The target is a SnoaL-like domain-containing protein from Pseudonocardia.

Target sequence: MFEALAGALAAREWDTAAELYAEDVQVTNRFDPDGPVTKTGRAAVRDFFVGLGSKLDSLTIERPTLYPGSDPEYLTAEFDFAAIAGGGAAKFTLPAVFILRVRDGLIIESRDYIGPRQS

Starting nanobody binder, numbered sequentially: QVQLQESGGGLVQAGGSLRLSCAASGSLSPNYDAGWYRQAPGKQRELVAAIDDRGETKYANSVKGRFTISRDNAANTVYLQMNSLKPEDTAVYYCNVIDIRSLWNINSYWGQGTQVTVSS

This is the structural model for those sequences.
Amino acid sequence: MFEALAGALAAREWDTAAELYAEDVQVTNRFDPDGPVTKTGRAAVRDFFVGLGSKLDSLTIERPTLYPGSDPEYLTAEFDFAAIAGGGAAKFTLPAVFILRVRDGLIIESRDYIGPRQS
Amino acid sequence: QVQLQESGGGLVQAGGSLRLSCAASGSLSPNYDAGWYRQAPGKQRELVAAIDDRGETKYANSVKGRFTISRDNAANTVYLQMNSLKPEDTAVYYCNVIDIRSLWNINSYWGQGTQVTVSS
């Protein structure tokens, strides 16, 4: 599951990444600069990934650690995003934690904690 | 929402120096990356120098040792010190800023350019 998401992002396969999410998924970004934001539905997730692709030359997930929950539907992933933008001119990393709820092989809920750019 | 104002261009004799400034109006995060590009007549725009949010720099081979990029984060201003200027440095110089607020909020801005002309 998480490895498939990481692979799709690295390959810039945004539709493939979105298909890992349930049609009625809820994705919450708690650290959005304008306050917590929830996206509902696979189409919204797909549009978000497409938007990232238009602004980034590269997006990869580095050094992931997976923590299975006591509830088997829950999985926590801790990792760094590594990004390249501006035609290669900007390289940056952001620490991240995703709290995922998975059912029938699809992400049905994601709580995303993406930190600020590491200096 | 962010506008870049370049200044410091002009006409200078070979061997001379100029200092370009790129001042940002509006709100930039402290974590922006910046660069100077140039475009000579009949040529494609090329990267001259870049500086990241940590102050790490890179330069085109044609300007190494002669040009220095720097930044003043308090003033939201990026500089290009150009020494030992040559006629082949003649171009319009453009400032670029990439404001990296978060993974979802990355914005690229360009100045309108400033002419640098180096006479022999």
């Amino acid at each position: 599951m998480f490895e498939a998401l990481a692979g799709a992002l690295a390959a810039r396969e945004w539709d493939t990444a979105a298909e890992l999410y349930a049609e009625d998924v809820q994705v919450t970004n708690r650290f959005d600069p304008d306050g917590p934001v929830t996206k509902t539905g696979r189409a919204a997730v797909r549009d978000f990934f497409v938007g990232l692709g238009s602004k980034l030359d590269s997006l990869t997930i580095e050094r992931p650690t997976l923590y299975p929950g006591s509830d088997p539907e829950y999985l926590t992933a801790e990792f760094d995003f590594a990004a390249i933008a501006g035609g290669g001119a900007a390289k940056f990393t952001l620490p991240a934690v995703f709290i995922l709820r998975v059912r029938d092989g699809l992400i049905i809920e994601s709580r995303d904690y993406i930190g600020p750019r590491q200096s | 929402q962010v506008q870049l104002q370049e200044s410091g261009g002009g006409l200078v004799q070979a061997g001379g120096s100029l200092r370009l400034s790129c001042a940002a109006s509006g709100s930039l995060s402290p974590n922006y990356d910046a660069g100077w590009y140039r475009q000579a007549p009949g040529k494609q725009r090329e990267l001259v120098a870049a500086i990241d949010d940590r102050g790490e720099t890179k330069y085109a081979n044609s300007v190494k040792g002669r040009f220095t990029i720097s930044r003043d984060n308090a003033a939201n201003t990026v500089y290009l010190q150009m020494n030992s200027l040559k006629p082949e440095d003649t171009a319009v110089y453009y400032c670029n800023v990439i404001d990296i607020r978060s993974l979802w909020n990355i914005n690229s801005y360009w100045g309108q350019g400033t002419q640098v002309t180096v006479s022999s």

Every structure and outcome here is a computed prediction, with nothing measured in a laboratory.

## Candidate 1

Problem: The binder's Glu56, in CDR2, has no stable target contact. Evaluate the effect of E56R on affinity.

Solution: No discernible effect is predicted. Arg56 also finds no partner, which may be why reversing the charge matters little. The starting design remains the running best.

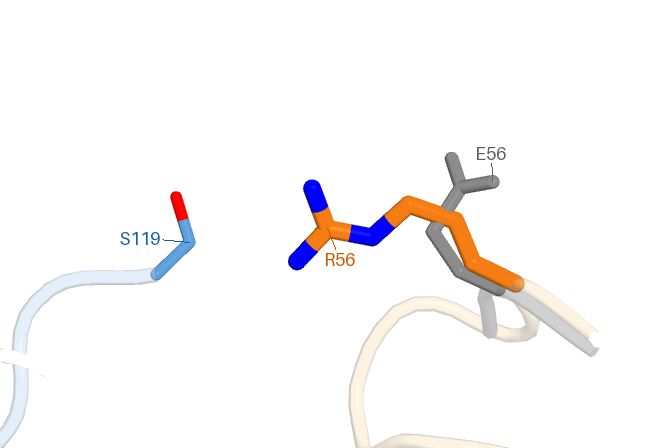
E56R near target Ser119, with the old side chain gray, the new one orange and target residues blue. Each close-up shows one of several predicted models, with close polar atoms joined by dashes; the description keeps to bonds found in a majority of the models.

## Candidate 2

Problem: In CDR3, Ile106 packs against target Leu56 and Phe92 and makes a backbone hydrogen bond to Lys55, which Asn107 grazes. Categorise I106V with N107D: affinity-enhancing, affinity-reducing or affinity-neutral.

Solution: Affinity-enhancing, by prediction, so this becomes the running best. Val106 makes only light contacts, but Asp107 forms a salt bridge with Lys55, and binder Leu103 reaches Leu56. The charge pairing plausibly helps, though neither substitution is tested alone.

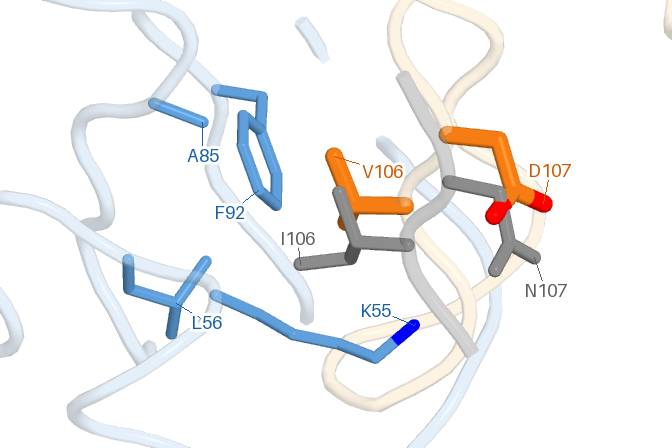
I106V and N107D with target Lys55, Leu56, Ala85 and Phe92.

## Candidate 3

Problem: In CDR3, Trp104 lies against target Asn29, Asp32 and Ile114, while Asn105 has no steady partner. Is the W104S, N105R variant expected to keep, gain or lose binding?

Solution: It is expected to gain binding and is carried forward. Ser104 meets Phe48, Arg105 forms a salt bridge with Asp34, and binder Ser102 settles against Pro33. Less bulk and a complementary charge may together seat the loop better.

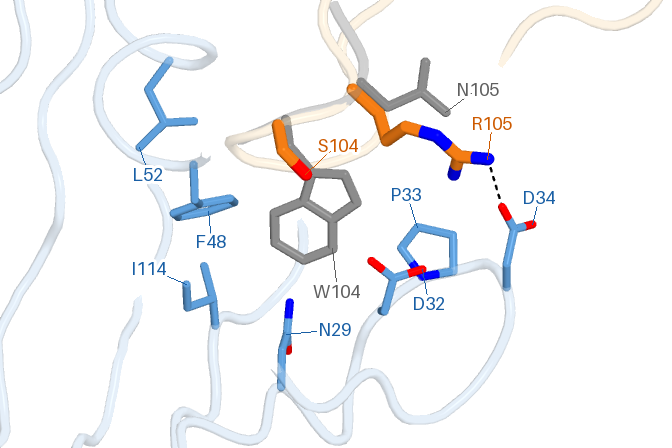
W104S and N105R with target Asn29, Asp32, Asp34, Phe48 and Ile114.

## Candidate 4

Problem: Asp53 in CDR2 forms a salt bridge with target Arg117; binder Ala34 and Ser108 lack steady contacts. Evaluate the effect of A34S, D53N and S108I.

Solution: Predicted affinity decreases, and the running best stands. Ser34 stays unengaged, Ile108 brushes Gly86, and Asn53 touches Arg117 without pairing charges. That lost bridge may contribute, but it is not isolated.

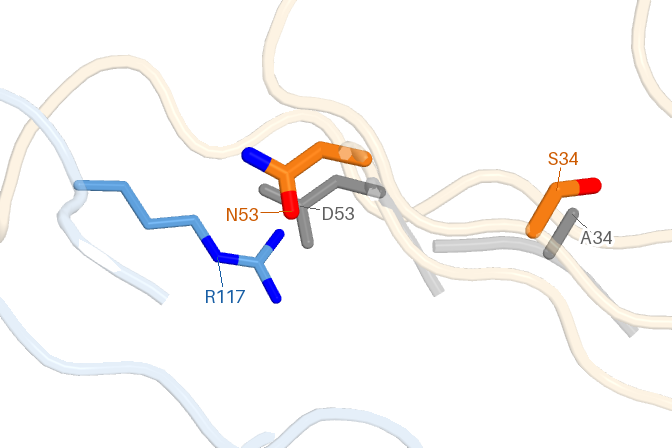
D53N and A34S with target Arg117.

## Candidate 5

Problem: Ser104 rests on target Phe48, and Ser108 has no regular partner. How should S104A with S108I be categorised?

Solution: The pair is predicted to reduce affinity and is dropped. Ala104 only skims Phe48 and Leu52, while Ile108 meets Gly86 and binder Ile98 gains Ala89. These mixed changes do not clearly explain the decline.

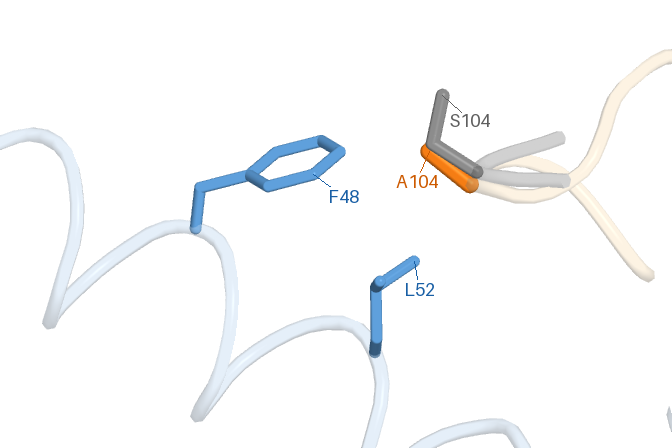
S104A with target Phe48 and Leu52.

## Candidate 6

Problem: Binder Asn31 makes a backbone hydrogen bond to target Arg117, Arg54 bonds to the Gln118 backbone, and Ser102 touches Pro33. Should N31Q, R54Q and S102W keep, gain or lose binding?

Solution: A large loss is predicted, so none is kept. Both glutamines forfeit those bonds. Trp102 spreads across Phe31, Pro33, Gly115 and Pro116, while binder Ile98, Ile100 and Ser104 each lose packing. Despite new hydrogen bonds elsewhere, the bulky ring may displace CDR3.

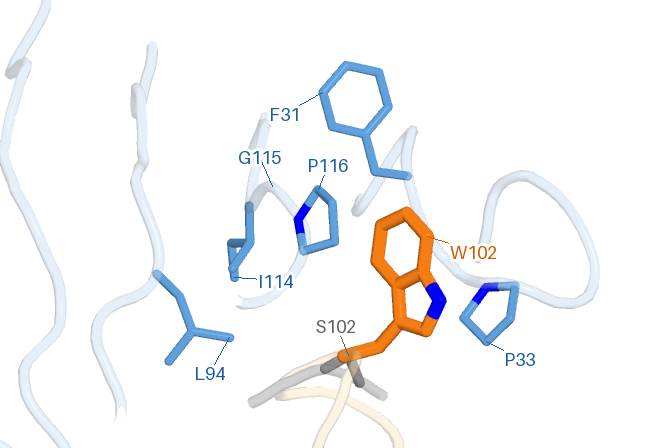
S102W with target Phe31, Pro33, Gly115 and Pro116.

## Candidate 7

Problem: Asp33 in CDR1 touches target Ala90 and pairs with Arg117; Val106 lies against Leu56 and Phe92. Evaluate the effect of D33E with V106L.

Solution: Predicted affinity falls sharply, and the pair is rejected. No reliable bound arrangement emerges, so the cause is uncertain. Both substitutions preserve chemistry but lengthen the side chain, suggesting a tight fit at one site or both.

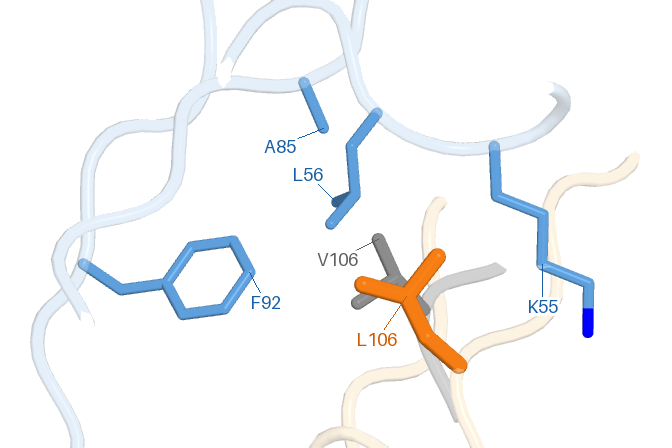
V106L with target Lys55, Leu56, Ala85 and Phe92.

## Candidate 8

Problem: Binder Ala34 makes no lasting contact, and Ser104 sits on target Phe48. Categorise A34S with S104A.

Solution: Affinity-neutral in the model, leaving the running best unchanged. Ser34 finds no partner, Ala104 grazes Phe48, Leu52 and Lys55, and binder Arg54 loses its Gln118 bond. Position 104 seems able to accept either small residue in this setting.

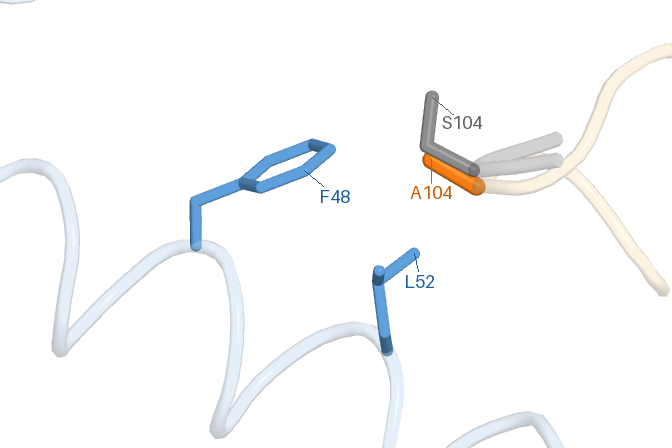
S104A beside target Phe48 and Leu52.

## Candidate 9

Problem: In CDR3, Arg101 has no steady contact, while Arg105 pairs with target Asp34. Is the R101L, R105K variant likely to keep, gain or lose binding?

Solution: It is predicted to lose binding and is set aside. Leu101 stays unengaged; Lys105 retains the bridge and touches Pro33. However, binder Arg54 and Asp107 lose their links to Gln118 and Lys55, hinting at a wider shift.

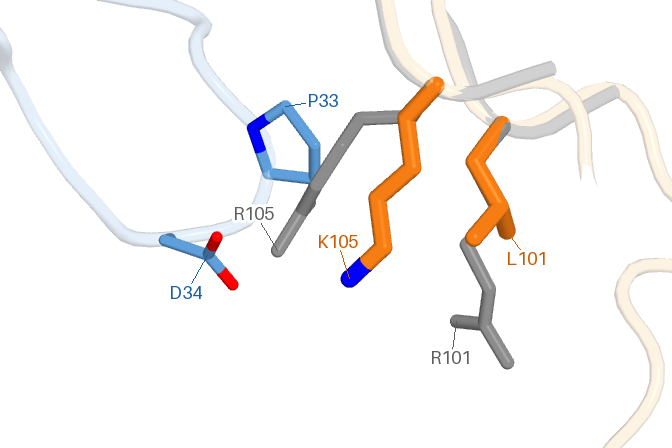
R105K and R101L with target Pro33 and Asp34.

## Candidate 10

Problem: Ala34 in CDR1, Asp52 in CDR2 and Ser108 in CDR3 all lack stable target contacts. Evaluate the effect of A34S, D52S and S108I.

Solution: Predicted affinity increases, giving a new running best. Ser34 brushes Ala89, Ser52 brushes Arg117, and Ile108 packs against Lys55 and Gly86. Framework Tyr37 now touches Gly87 and hydrogen-bonds to the backbone of Gly86 and Ala89, plausibly securing that target loop. Candidate 4 shares A34S and S108I, so removing the acid at 52 while keeping Asp53 appears to matter.

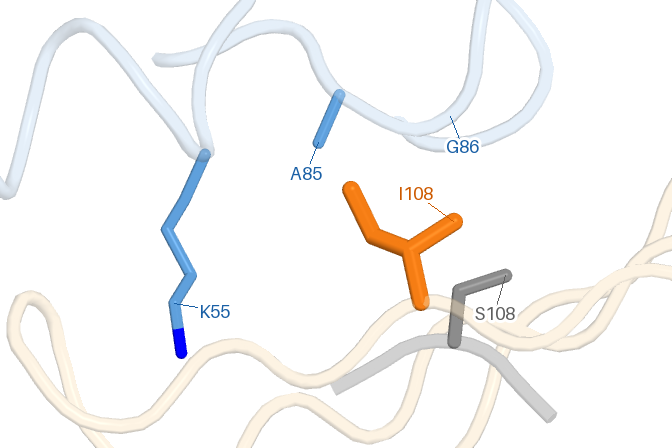
S108I with target Lys55, Ala85 and Gly86.

## Candidate 11

Problem: Ser52 grazes target Arg117, Ser102 touches Pro33, and Ile108 rests on Lys55 and Gly86. Categorise S52T, S102Q and I108F together.

Solution: Strongly affinity-reducing, by prediction, and not retained. Thr52 loses contact, Gln102 bonds to the Phe31 and Ile114 backbones, and Phe108 lies on Ala85 and Gly86. Binder Tyr37 releases Gly86 and Gly87, and Asp33 leaves Ala90. The added bulk may disturb more than it secures.

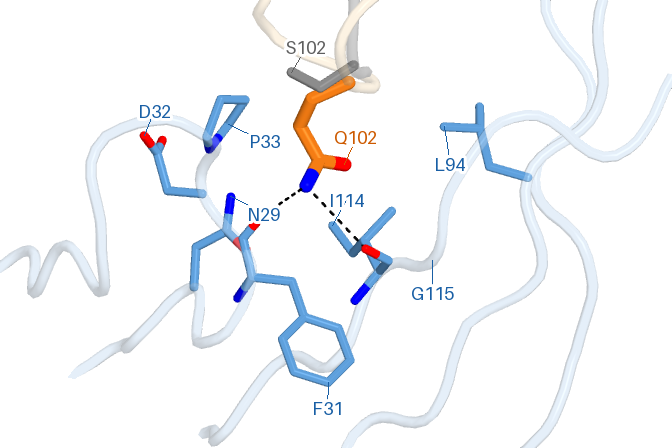
S102Q with target Phe31, Pro33 and Ile114.

## Candidate 12

Problem: Binder Gly35 and Ser52 lightly touch target Ala89 and Arg117, respectively. Leu103 nestles among Leu52, Phe81, Leu94 and Ile114. Would G35D, S52D and L103K keep, gain or lose binding?

Solution: A severe loss is predicted, with no dependable pose, so the running best holds. Putting charged lysine into a hydrophobic pocket is a likely cost, although either aspartate could contribute.

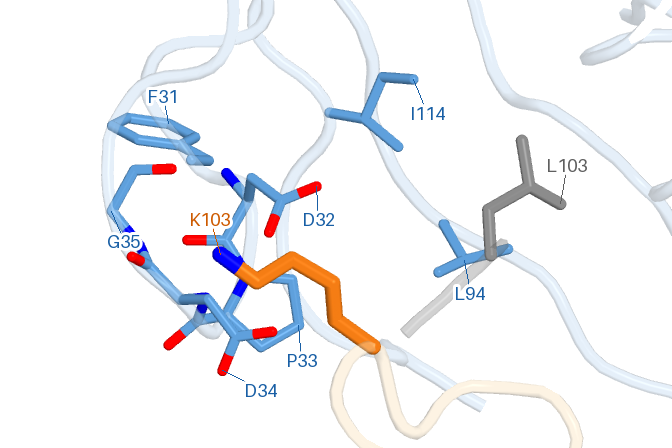
L103K overlaid on the earlier design's pose, with target Pro33, Leu94 and Ile114.

## Candidate 13

Problem: Binder Asn96 hydrogen-bonds to the target's Gly86 backbone, and Ile100 packs against Phe92 and Arg117. Evaluate the effect of N96V with I100L.

Solution: Modelled affinity decreases, and both are discarded. Leu100 keeps the same partners, but Val96 cannot supply the side-chain hydrogen bond and merely grazes Ala89. Binder Tyr37 also loses Ala89, suggesting a looser hold on that loop.

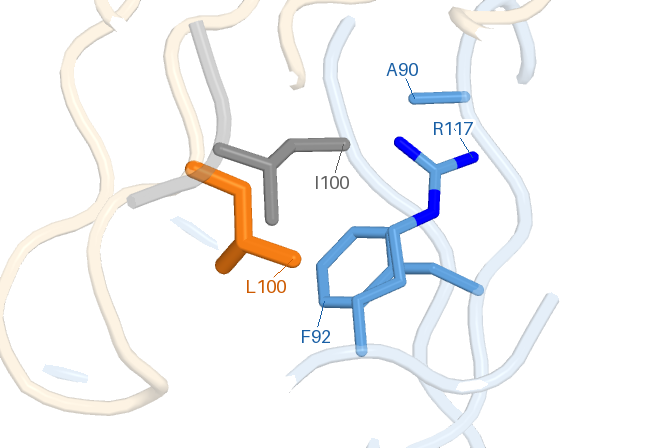
I100L with target Ala90, Phe92 and Arg117.

## Candidate 14

Problem: Ser34 brushes target Ala89, while Ile100 contacts Phe92 and Arg117. Categorise S34L with I100L.

Solution: The prediction is strongly affinity-reducing, so the running best stays. Leu100 adds Leu94, but Leu34 has no steady partner, and binder Tyr37 loses Gly87 and Ala89. Leucine may be too large at 34, though I100L, shared with candidate 13, could also unsettle this region.

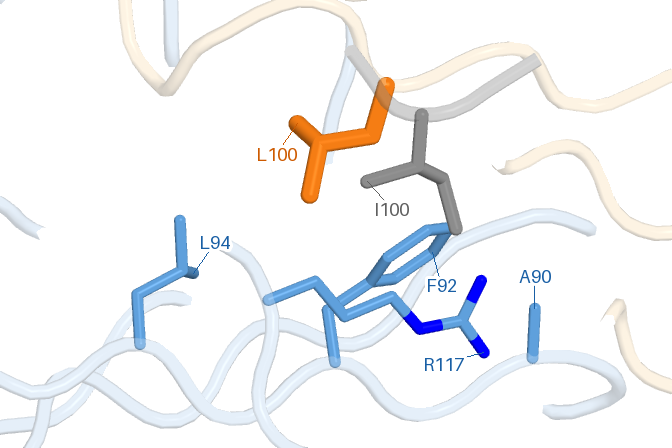
I100L with target Phe92, Leu94 and Arg117.

## Candidate 15

Problem: Asp53 pairs with target Arg117, and Ile98 in CDR3 covers Ala85, Gly86 and Ala90. Is the D53N, I98V variant expected to keep, gain or lose binding?

Solution: It is expected to keep binding, without replacing the running best. Asn53 hydrogen-bonds to Arg117, perhaps compensating for the salt bridge. Val98 retains both alanines, while binder Leu47 loses Ala89.

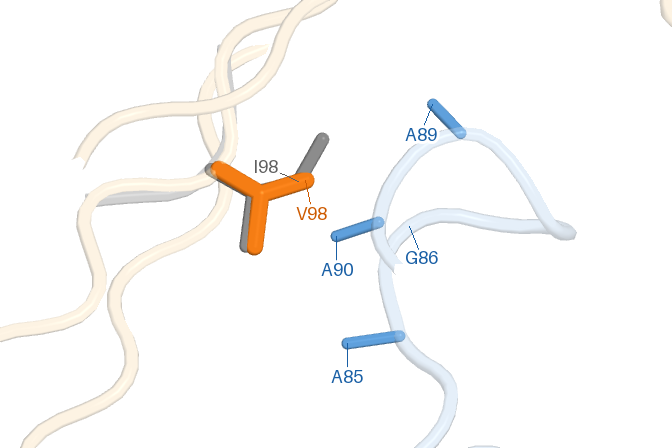
I98V with target Ala85, Gly86 and Ala90.

## Candidate 16

Problem: Asp53 and Arg105 form salt bridges with target Arg117 and Asp34, respectively. Evaluate the effect of D53N with R105G.

Solution: Predicted affinity drops steeply, and the pair is abandoned. Asn53 again bonds to Arg117, but Gly105 loses Asp34, and binder Tyr37 slips from Gly87 and Ala89. Since candidate 15 tolerates D53N, R105G is the likelier cause, removing a charge pair and probably loosening CDR3.

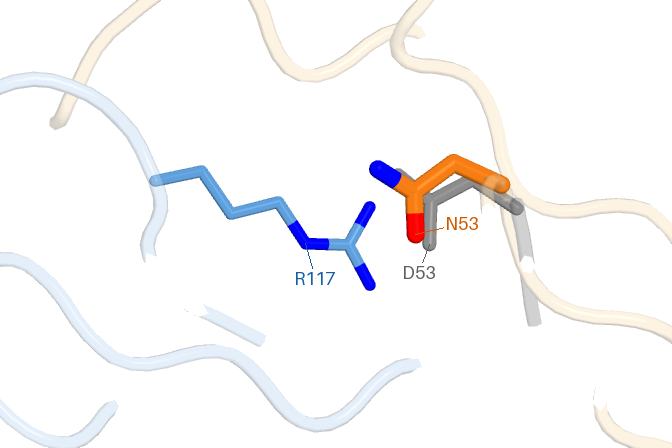
D53N with target Arg117.

## Candidate 17

Problem: Lys58 in CDR2 has no persistent target contact. Categorise K58S.

Solution: Affinity-enhancing in the model, and it is kept. Ser58 has no steady partner either; binder Leu47 gains Gly88, while Ile100 loses Arg117. Relief of repulsion from target Lys91 is conceivable, but the contacts do not establish a reason.

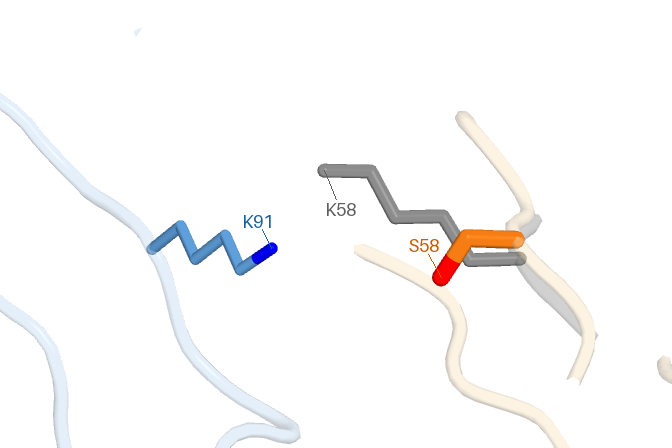
K58S near target Lys91.

## What the predictions favor

Candidate 17 is the overall best, with a confidently modelled interface and far better predicted binding than the start. It carries A34S, D52S, K58S, W104S, N105R, I106V, N107D and S108I.

Final sequence: QVQLQESGGGLVQAGGSLRLSCAASGSLSPNYDSGWYRQAPGKQRELVAAISDRGETSYANSVKGRFTISRDNAANTVYLQMNSLKPEDTAVYYCNVIDIRSLSRVDIYWGQGTQVTVSS

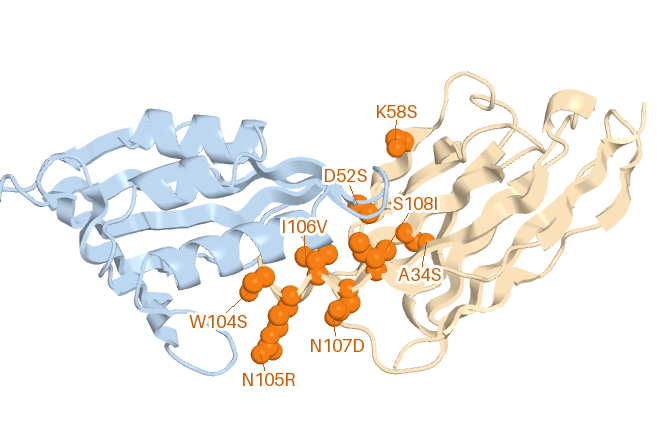
The final complex, with the target pale blue, the binder pale orange and substituted side chains as orange spheres.

The predictions favor a hydrophobic CDR3: Leu103 among target Leu52, Phe81, Leu94 and Ile114, Ile100 on Phe92, and Val106 on Leu56. Small residues at binder positions 102 and 104 suit the target's Pro33 and Phe48.

Around this core, they favor Arg105 opposite target Asp34, and Asp33 plus an acid or amide at 53 opposite Arg117. Asp107 arrives with a predicted gain, though its bridge to Lys55 does not persist in the final model. The target's Gly86 to Ala90 stretch takes backbone hydrogen bonds from binder Tyr37 and Asn96, with nonpolar packing from Leu47, Ala50, Ile98 and Ile108. Serines suit binder positions 34, 52 and 58.

The models disfavor variants with bulk at 34 or 102, charge at 103, longer side chains at 33 and 106, leucine at 100, or a replacement for Arg105. These warnings all come from combined substitutions, so individual blame remains an inference.